Biochemist: A tryptophan sits amid the site this minibinder covers on its target, the UPF0301 protein AMJ62_00500 from Myxococcia.

The target sequence is MRCPFFNHTLVLLVDHGDEGSFGFVINRRTDLDMTDVFNEVGVRVRAEGAVRAPVLLGGPVAPESGWILYDAEGIPAPSSGKTITVGDRIACSASVDLLERIARGDGPDTCAMMLGYSGWGAGQLESEMRQGSWIPVDLDYHLVFDTPIEKRWEAALATLGIDPALVIDSQIGSA

The 77-residue binder starts as SRERLRAIMDRTFREFLDWDPDDPSQPPKLMVAVNLDGNPPQPAAAARSSEPTEEDLKGMGPRMRDAARAGFRLRRR

A model of the two together, with the target as the first chain:
């Protein structure tokens, strides 16, 4: 069997409507770290903890386009750039201002950089769900920030009581 | 069991269809990629540019096109 590229991905849906859907894979690492991100943007690191955030591959589209996924509790809104609130505590921001705050030690304590994104056209996500490509799970803050990246996919299935072995090898589709 | 998995998938799909992403009282969704019937999502990223193309943006409404364009740019040197 050829290995599908997106086996075991978990996508945070950031926007969804009649015109389509937009989101980020949250369980794939890049080979970059935050030092690389700061260097590429031209932002000087002034806080030791600024480089701890992981750099994730958010999806196959525009992989050099960056977003910051963060715990927004108690964090002033970025002064510029697009920021999208996800639920009541999580935000995704394309703000260089926020990136500069992180570099200074004035940013959120919990965050991740995401490079690239995932998108679906009108009705496409629903069609893919009907075909058995995706299972929706309610967002859990602890799964997004407190679960090790490598365990997030299984943890999401566990919230529904689904054994990962039942969904990895097309077992439902083999009669 | 397969019957239990099918019931879970049917229920979660119906709940997704009733989900209002603009209602702050409803939790947002995580999409778990599975390989049922051999249809996992496929990446386009290996061949794509750092900017969304018109093909990537085709079929998206204005709100989603704006979001897709918003990411700040990183350039490896």
């Amino acid at each position: 069997m050829r290995c599908p590229f997106f086996n075991h991905t978990l996508v945070l849906l950031v926007d969804h409507g009649d015109e389509g859907s937009f989101g980020f894979v949250i369980n794939r690492r890049t080979d970059l770290d935050m030092t690389d991100v700061f260097n590429e943007v031209g932002v000087r690191v002034r806080a030791e903890g600024a480089v701890r955030a992981p750099v994730l591959l958010g999806g196959p589209v525009a992989p050099e386009s960056g977003w910051i996924l963060y715990d927004a509790e108690g964090i002033p809104a970025p002064s510029s750039g697009k920021t999208i609130t996800v639920g009541d505590r999580i935000a995704c921001s394309a703000s260089v201002d926020l990136l500069e705050r992180i570099a200074r030690g004035d940013g959120p304590d919990t965050c991740a950089m995401m490079l690239g994104y995932s998108g679906w056209g009108a009705g496409q996500l629903e069609s893919e769900m009907r075909q058995g490509s995706w299972i929706p799970v309610d967002l859990d803050y602890h799964l997004v920030f407190d679960t090790p990246i490598e365990k997030r996919w299984e943890a999401a299935l566990a919230t529904l009581g689904i054994d990962p072995a039942l969904v990895i090898d097309s077992q439902i589709g083999s009669a | 069991s397969r019957e239990r998995l099918r019931a879970i998938m049917d229920r979660t799909f119906r709940e997704f269809l009733d989900w209002d992403p603009d209602d702050p009282s409803q939790p947002p969704k995580l999409m778990v990629a599975v390989n049922l019937d051999g249809n996992p999502p496929q990446p386009a990223a290996a061949a794509r540019s750092s900017e969304p193309t018109e093909e990537d943006l085709k079929g998206m409404g204005p709100r989603m096109r704006d979001a897709a364009r918003a990411g700040f740019r990183l350039r490896r040197r």

How do they meet?

Structural biologist: That tryptophan, target W134, lies against the binder's strand, which pairs with two target strands. Two binder helices and several loops extend the interface. Every structure and outcome here comes from a computational model, without experimental confirmation. Substitutions are always in the binder, and the residues they touch are the target's.

Biochemist: What happens with R to F at position 2, F to M at position 13 and M to F at position 31?

Structural biologist: R2 hydrogen-bonds to I172, F13 touches E126, M129 and R130, and M31 nestles among L13, L125, M129, W134 and P136. The variant comes out behind the start in the prediction. F2 loses the hydrogen bond, M13 loses E126, and F31 keeps the same neighbours. Its rigid ring may fit less well, but nothing isolates that.

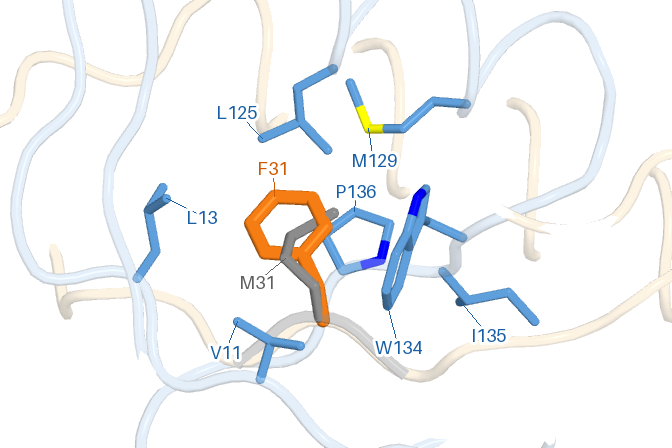
M to F at position 31, old side chain gray and new orange, with target L13, M129 and W134 in blue. Each close-up shows one of several predicted models, with close polar atoms joined by dashes; some don't hold up in repeat predictions, and the text doesn't count them.

Biochemist: And W to F at position 19 with A to L at position 67?

Structural biologist: Loop residue W19 touches L13 and H16; A67, in the second helix, touches F22. Predicted binding hardly changes. F19 loses L13 while L67 adds D15, K82 and I84, possibly an even trade.

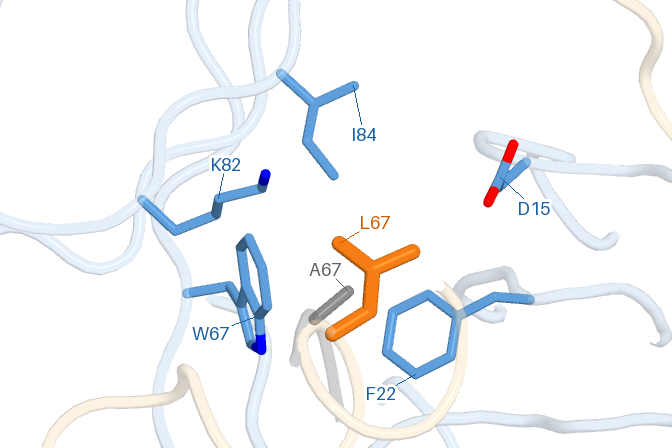
A to L at position 67, with target F22, K82 and I84.

Biochemist: What about A to L at position 45 and M to F at position 60?

Structural biologist: Both sit in loops, A45 grazing P60 and V61, and M60 grazing E19. The prediction stays about level, although L45 reaches G119 and F60 meets W120 and G121. Added contact evidently need not help.

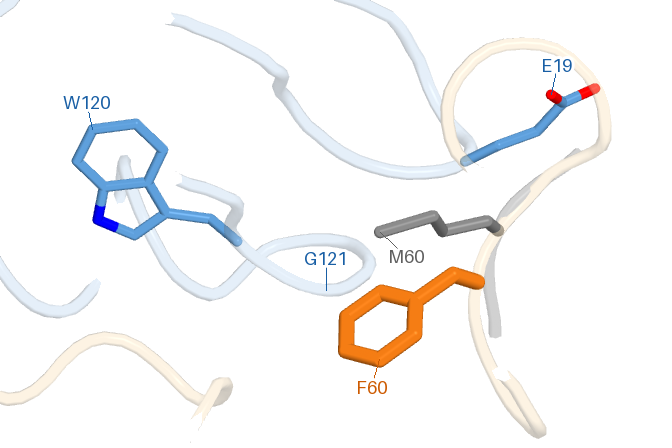
M to F at position 60, with target E19, W120 and G121.

Biochemist: A to Y at position 33, N to D at position 35 and D to G at position 37?

Structural biologist: Strand residue A33 rests against T9 and W134; the two loop residues only skim the target. The modelled interaction is much the same. Y33 reaches F6, N7 and S133 and keeps its backbone hydrogen bonds, perhaps explaining the tolerance.

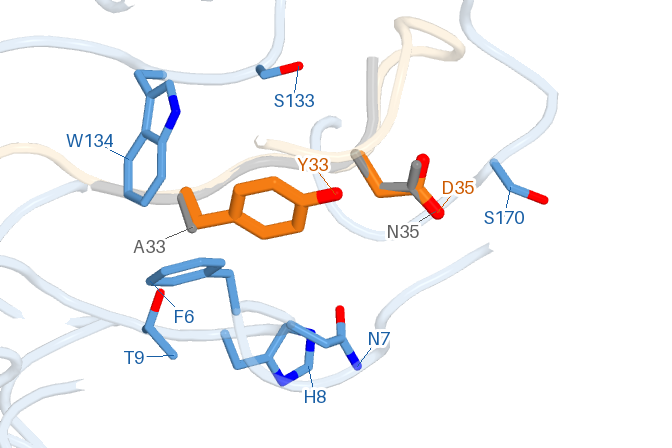
A to Y at position 33 and N to D at position 35, with target F6, W134 and S170.

Biochemist: M to L at position 31, V to I at position 34 and M to A at position 64?

Structural biologist: M31 occupies its hydrophobic pocket, V34 touches S133, W134, I135 and V167, and helical M64 lies against G20 and S21. Predicted binding holds steady. L31 trades M129 for V11 and W120, I34 retains I135 and V167, and A64 meets F22. The first two substitutions probably preserve enough nonpolar packing.

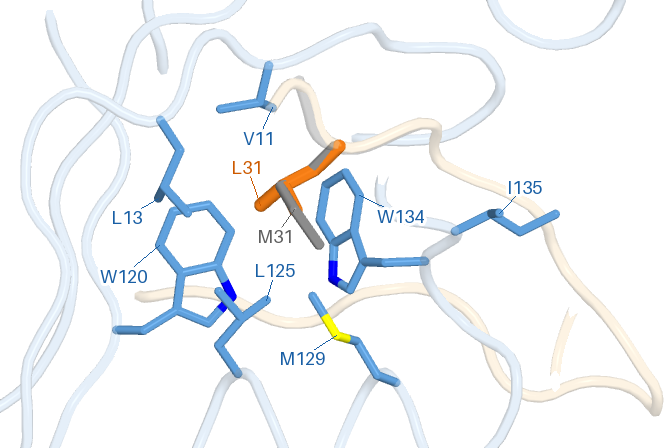
M to L at position 31, with target V11, W120 and W134.

Biochemist: How about P to G at position 43 with M to Y at position 64?

Structural biologist: Loop residue P43 touches F6, and M64 touches G20 and S21. The prediction is roughly a tie. G43 hydrogen-bonds to Q124 and E128, and Y64 moves to G119, seemingly exchanging comparable contacts.

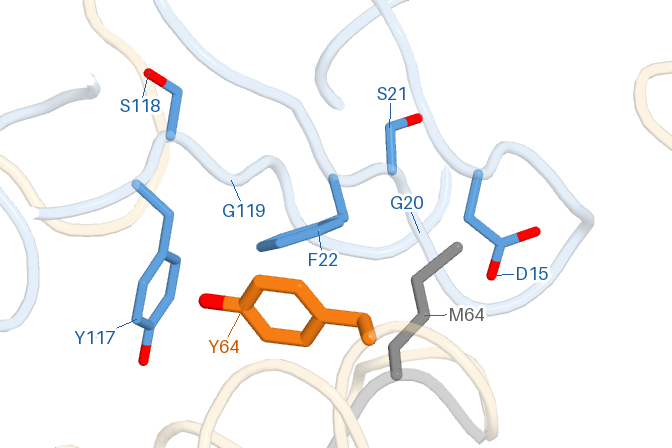
M to Y at position 64, with target G20, S21 and G119.

Biochemist: M to V at position 31, V to F at position 32 and L to Q at position 74?

Structural biologist: M31 pairs with V11; V32 pairs with I135 and packs among L10, V137, W153 and L157. In the tail, L74 touches E40, V41 and L115. The modelled interaction gets far weaker. The binder shifts, V31 pairing with L13 and F32 with V137, while Q74 disengages. Phenylalanine may be too bulky for the original strand alignment, though any of the three could contribute.

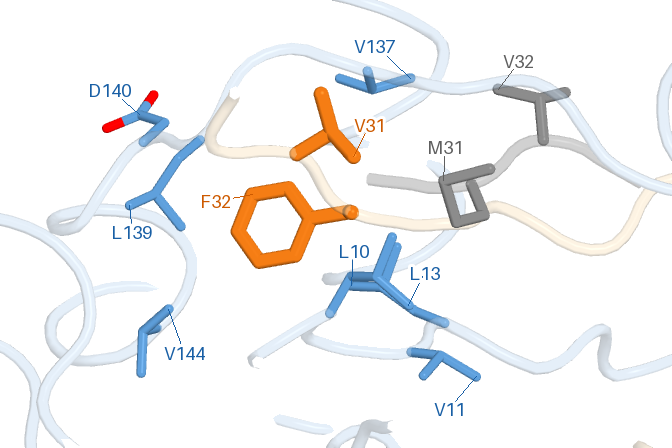
V to F at position 32 and M to V at position 31, with target L13 and V137 and the old binder overlaid on the new pose.

Biochemist: R to T at position 2, G to I at position 71 and F to A at position 72?

Structural biologist: R2 bonds to I172, G71 brushes the surface, and F72 sits in a pocket including V41, I68, V96 and L99. Predicted binding is about unchanged. T2 and A72 lack lasting contacts, but the binder repositions and I71 finds L32 and L115, which may compensate.

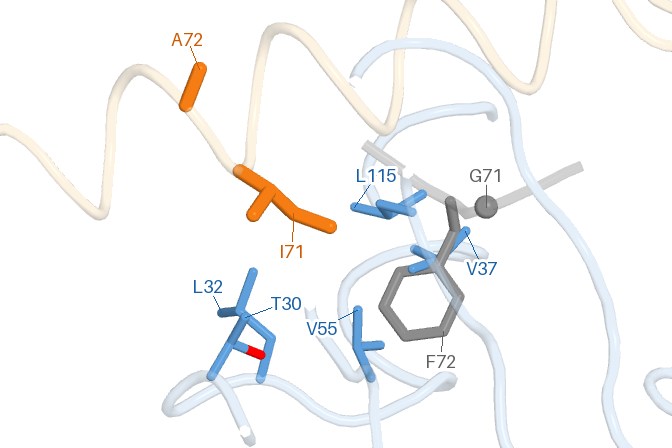
F to A at position 72 and G to I at position 71, with target L32 and L115 and the old binder overlaid on the new pose.

Biochemist: P to A at position 28, N to P at position 35 and M to E at position 64?

Structural biologist: P28, just before the strand, touches V86, G87 and L139; N35 is peripheral, and M64 meets G20 and S21. The prediction scarcely moves. A28 keeps only L139, and E64 approaches the similarly negative D15. The contacts don't explain this tolerance.

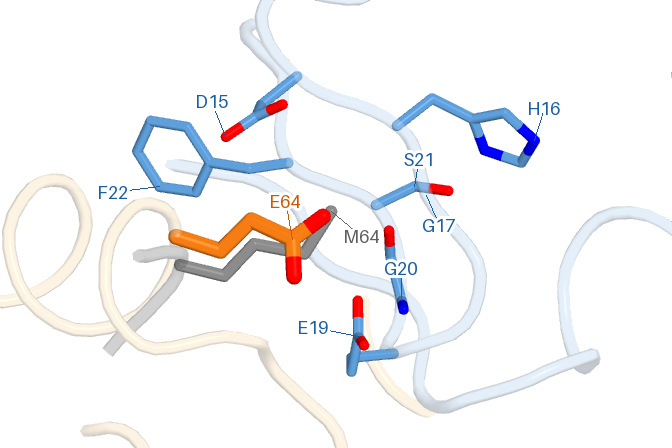
M to E at position 64, with target D15 and G20.

Biochemist: P to G at position 43, M to F at position 60 and A to L at position 67?

Structural biologist: In the starting design, still the current lead, P43 touches F6, M60 grazes E19 and A67 touches F22. This variant is predicted to improve binding and becomes the current lead. G43's backbone bonds to Q124 and E128, F60 covers G119 through G121, and L67 adds D15, K82 and I84. Each appeared earlier in a neutral variant, so small gains from flexibility and packing may add up.

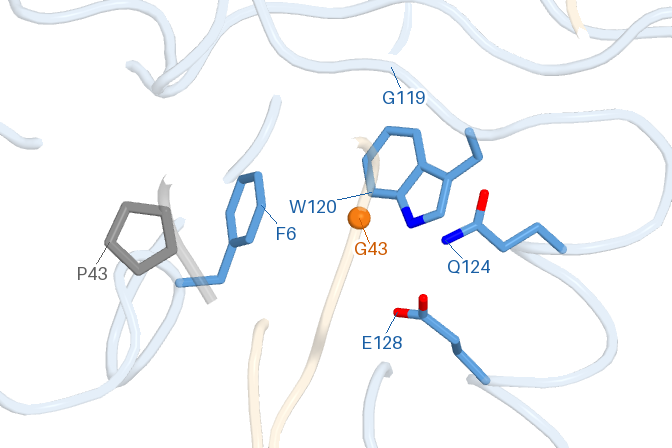
P to G at position 43, with target F6, Q124 and E128 and the old binder overlaid on the new pose.

Biochemist: From there, S to H at position 50 and A to F at position 68?

Structural biologist: Loop residue S50 touches E64, and helical A68 touches Y117. The variant roughly matches the current lead in the prediction. F68 adds F22 while H50 loosens from E64, perhaps cancelling out.

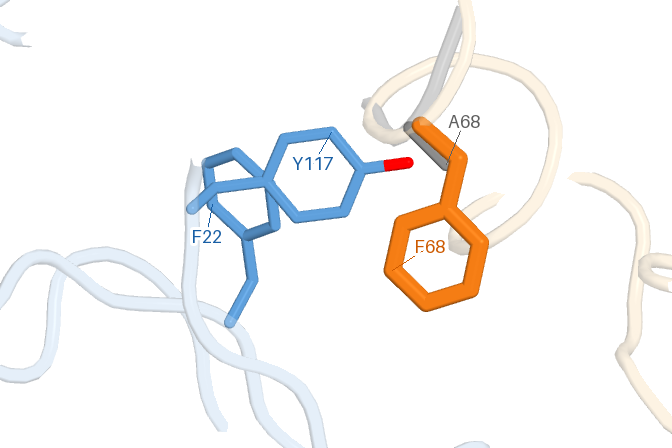
A to F at position 68, with target F22 and Y117.

Biochemist: M to S at position 9, F to M at position 13 and R to N at position 63?

Structural biologist: In the first helix, M9 touches G132 and I135, and F13 touches E126, M129 and R130. R63 forms a salt bridge with D15. Modelled binding stays similar. S9 and N63 make only glancing contact and M13 loses E126, suggesting those interactions are dispensable here.

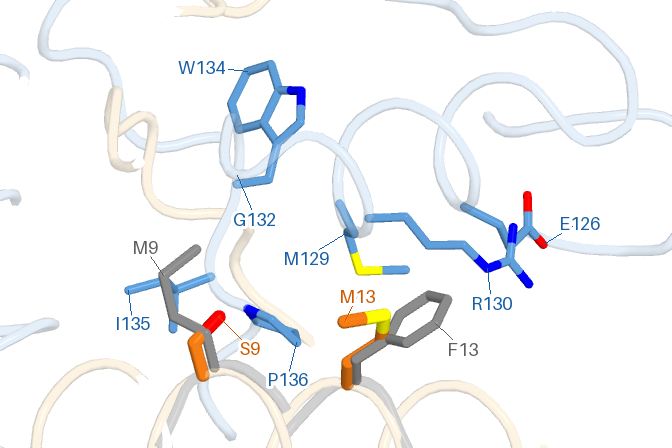
F to M at position 13 and M to S at position 9, with target M129, R130 and I135.

Biochemist: What of I to F at position 8 and V to S at position 34?

Structural biologist: Helical I8 touches L160 and I162; V34, just past the strand, touches S133 through I135 and V167. The pair is predicted to impair binding. F8 keeps its partners, but binder T12 loses target L160. S34 bonds to G132 yet loses W134 and V167. Lost hydrophobic packing is plausible, as is crowding by F8.

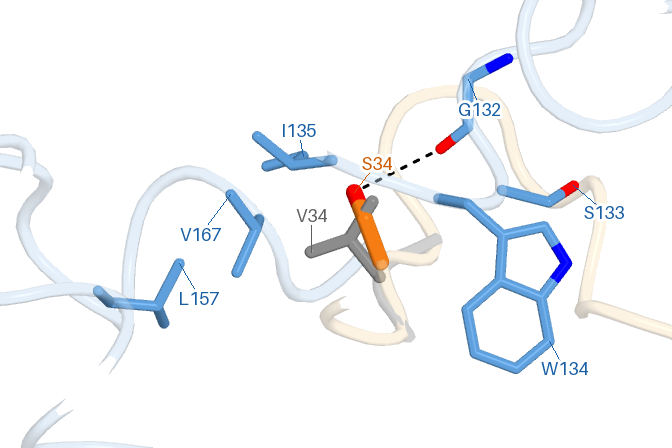
V to S at position 34, with target G132, W134 and V167.

Biochemist: P to F at position 41 and A to Y at position 47?

Structural biologist: Both lie in the long loop, where P41 touches F6, S133 and W134, and A47 bonds to P60's backbone and rests on V61. The modelled interaction is largely unaffected. F41 keeps the same partners, while Y47 merely grazes P60, suggesting this loop can adjust around larger rings.

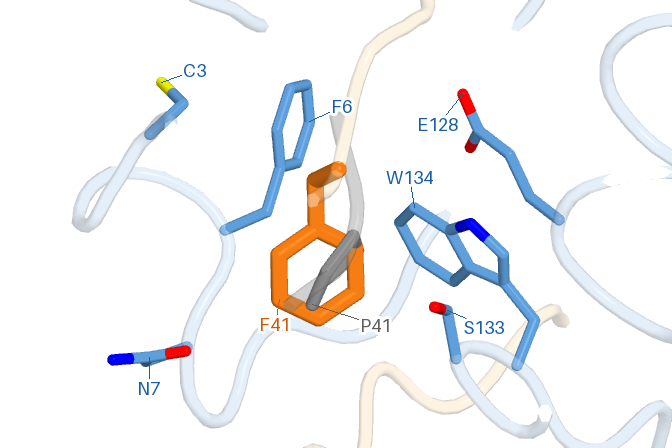
P to F at position 41, with target F6, S133 and W134.

Biochemist: And A to S at position 33 with M to Y at position 64?

Structural biologist: A33 touches T9 and W134, and M64 now spans E19 through F22. The variant comes out ahead in the prediction, and both substitutions stay. S33 adds hydrogen bonds to the backbone of F6, H8 and T9, while Y64 meets S21, F22 and G119. A small hydroxyl satisfying backbone groups may help, though neither substitution is isolated.

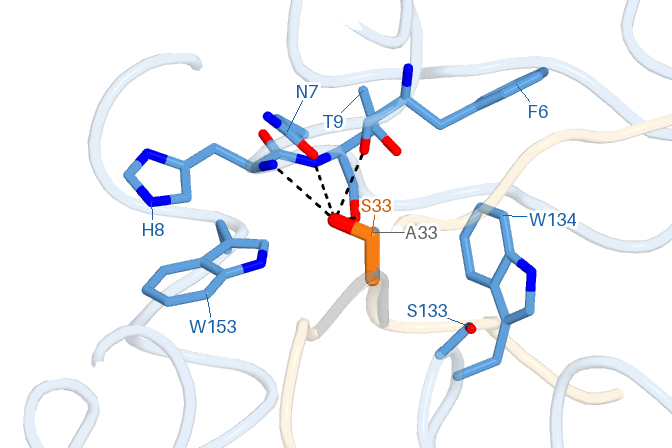
A to S at position 33, with target F6, H8, T9 and W134.

Biochemist: Which design is best overall?

Structural biologist: That last variant, which carries S33, G43, F60, Y64 and L67. It comes out ahead of the start in the prediction, with a confidently modelled interface.

Its sequence is SRERLRAIMDRTFREFLDWDPDDPSQPPKLMVSVNLDGNPPQGAAAARSSEPTEEDLKGFGPRYRDLARAGFRLRRR

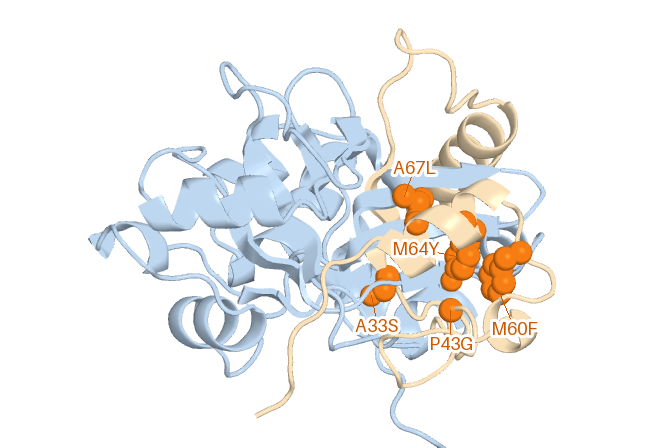
The final complex, target pale blue and binder pale orange, with side chains that differ from the start as orange spheres.

Biochemist: So what does this target want from a binder?

Structural biologist: The predictions favor a paired strand with nonpolar, non-aromatic side chains at binder positions 30 to 32, and valine or isoleucine at 34. Around it, binder I8, F16, F72 and L74 cover hydrophobic patches, although losing F72 is tolerated alongside I71 in a shifted pose. They also favor two combinations: flexible G43 with the larger hydrophobic F60 and L67, and small, hydrogen-bonding S33 with aromatic Y64. They argue against phenylalanine at 8, 31 or 32, valine at 31, and polar residues at 34 or 74, though each of those appears only alongside other substitutions.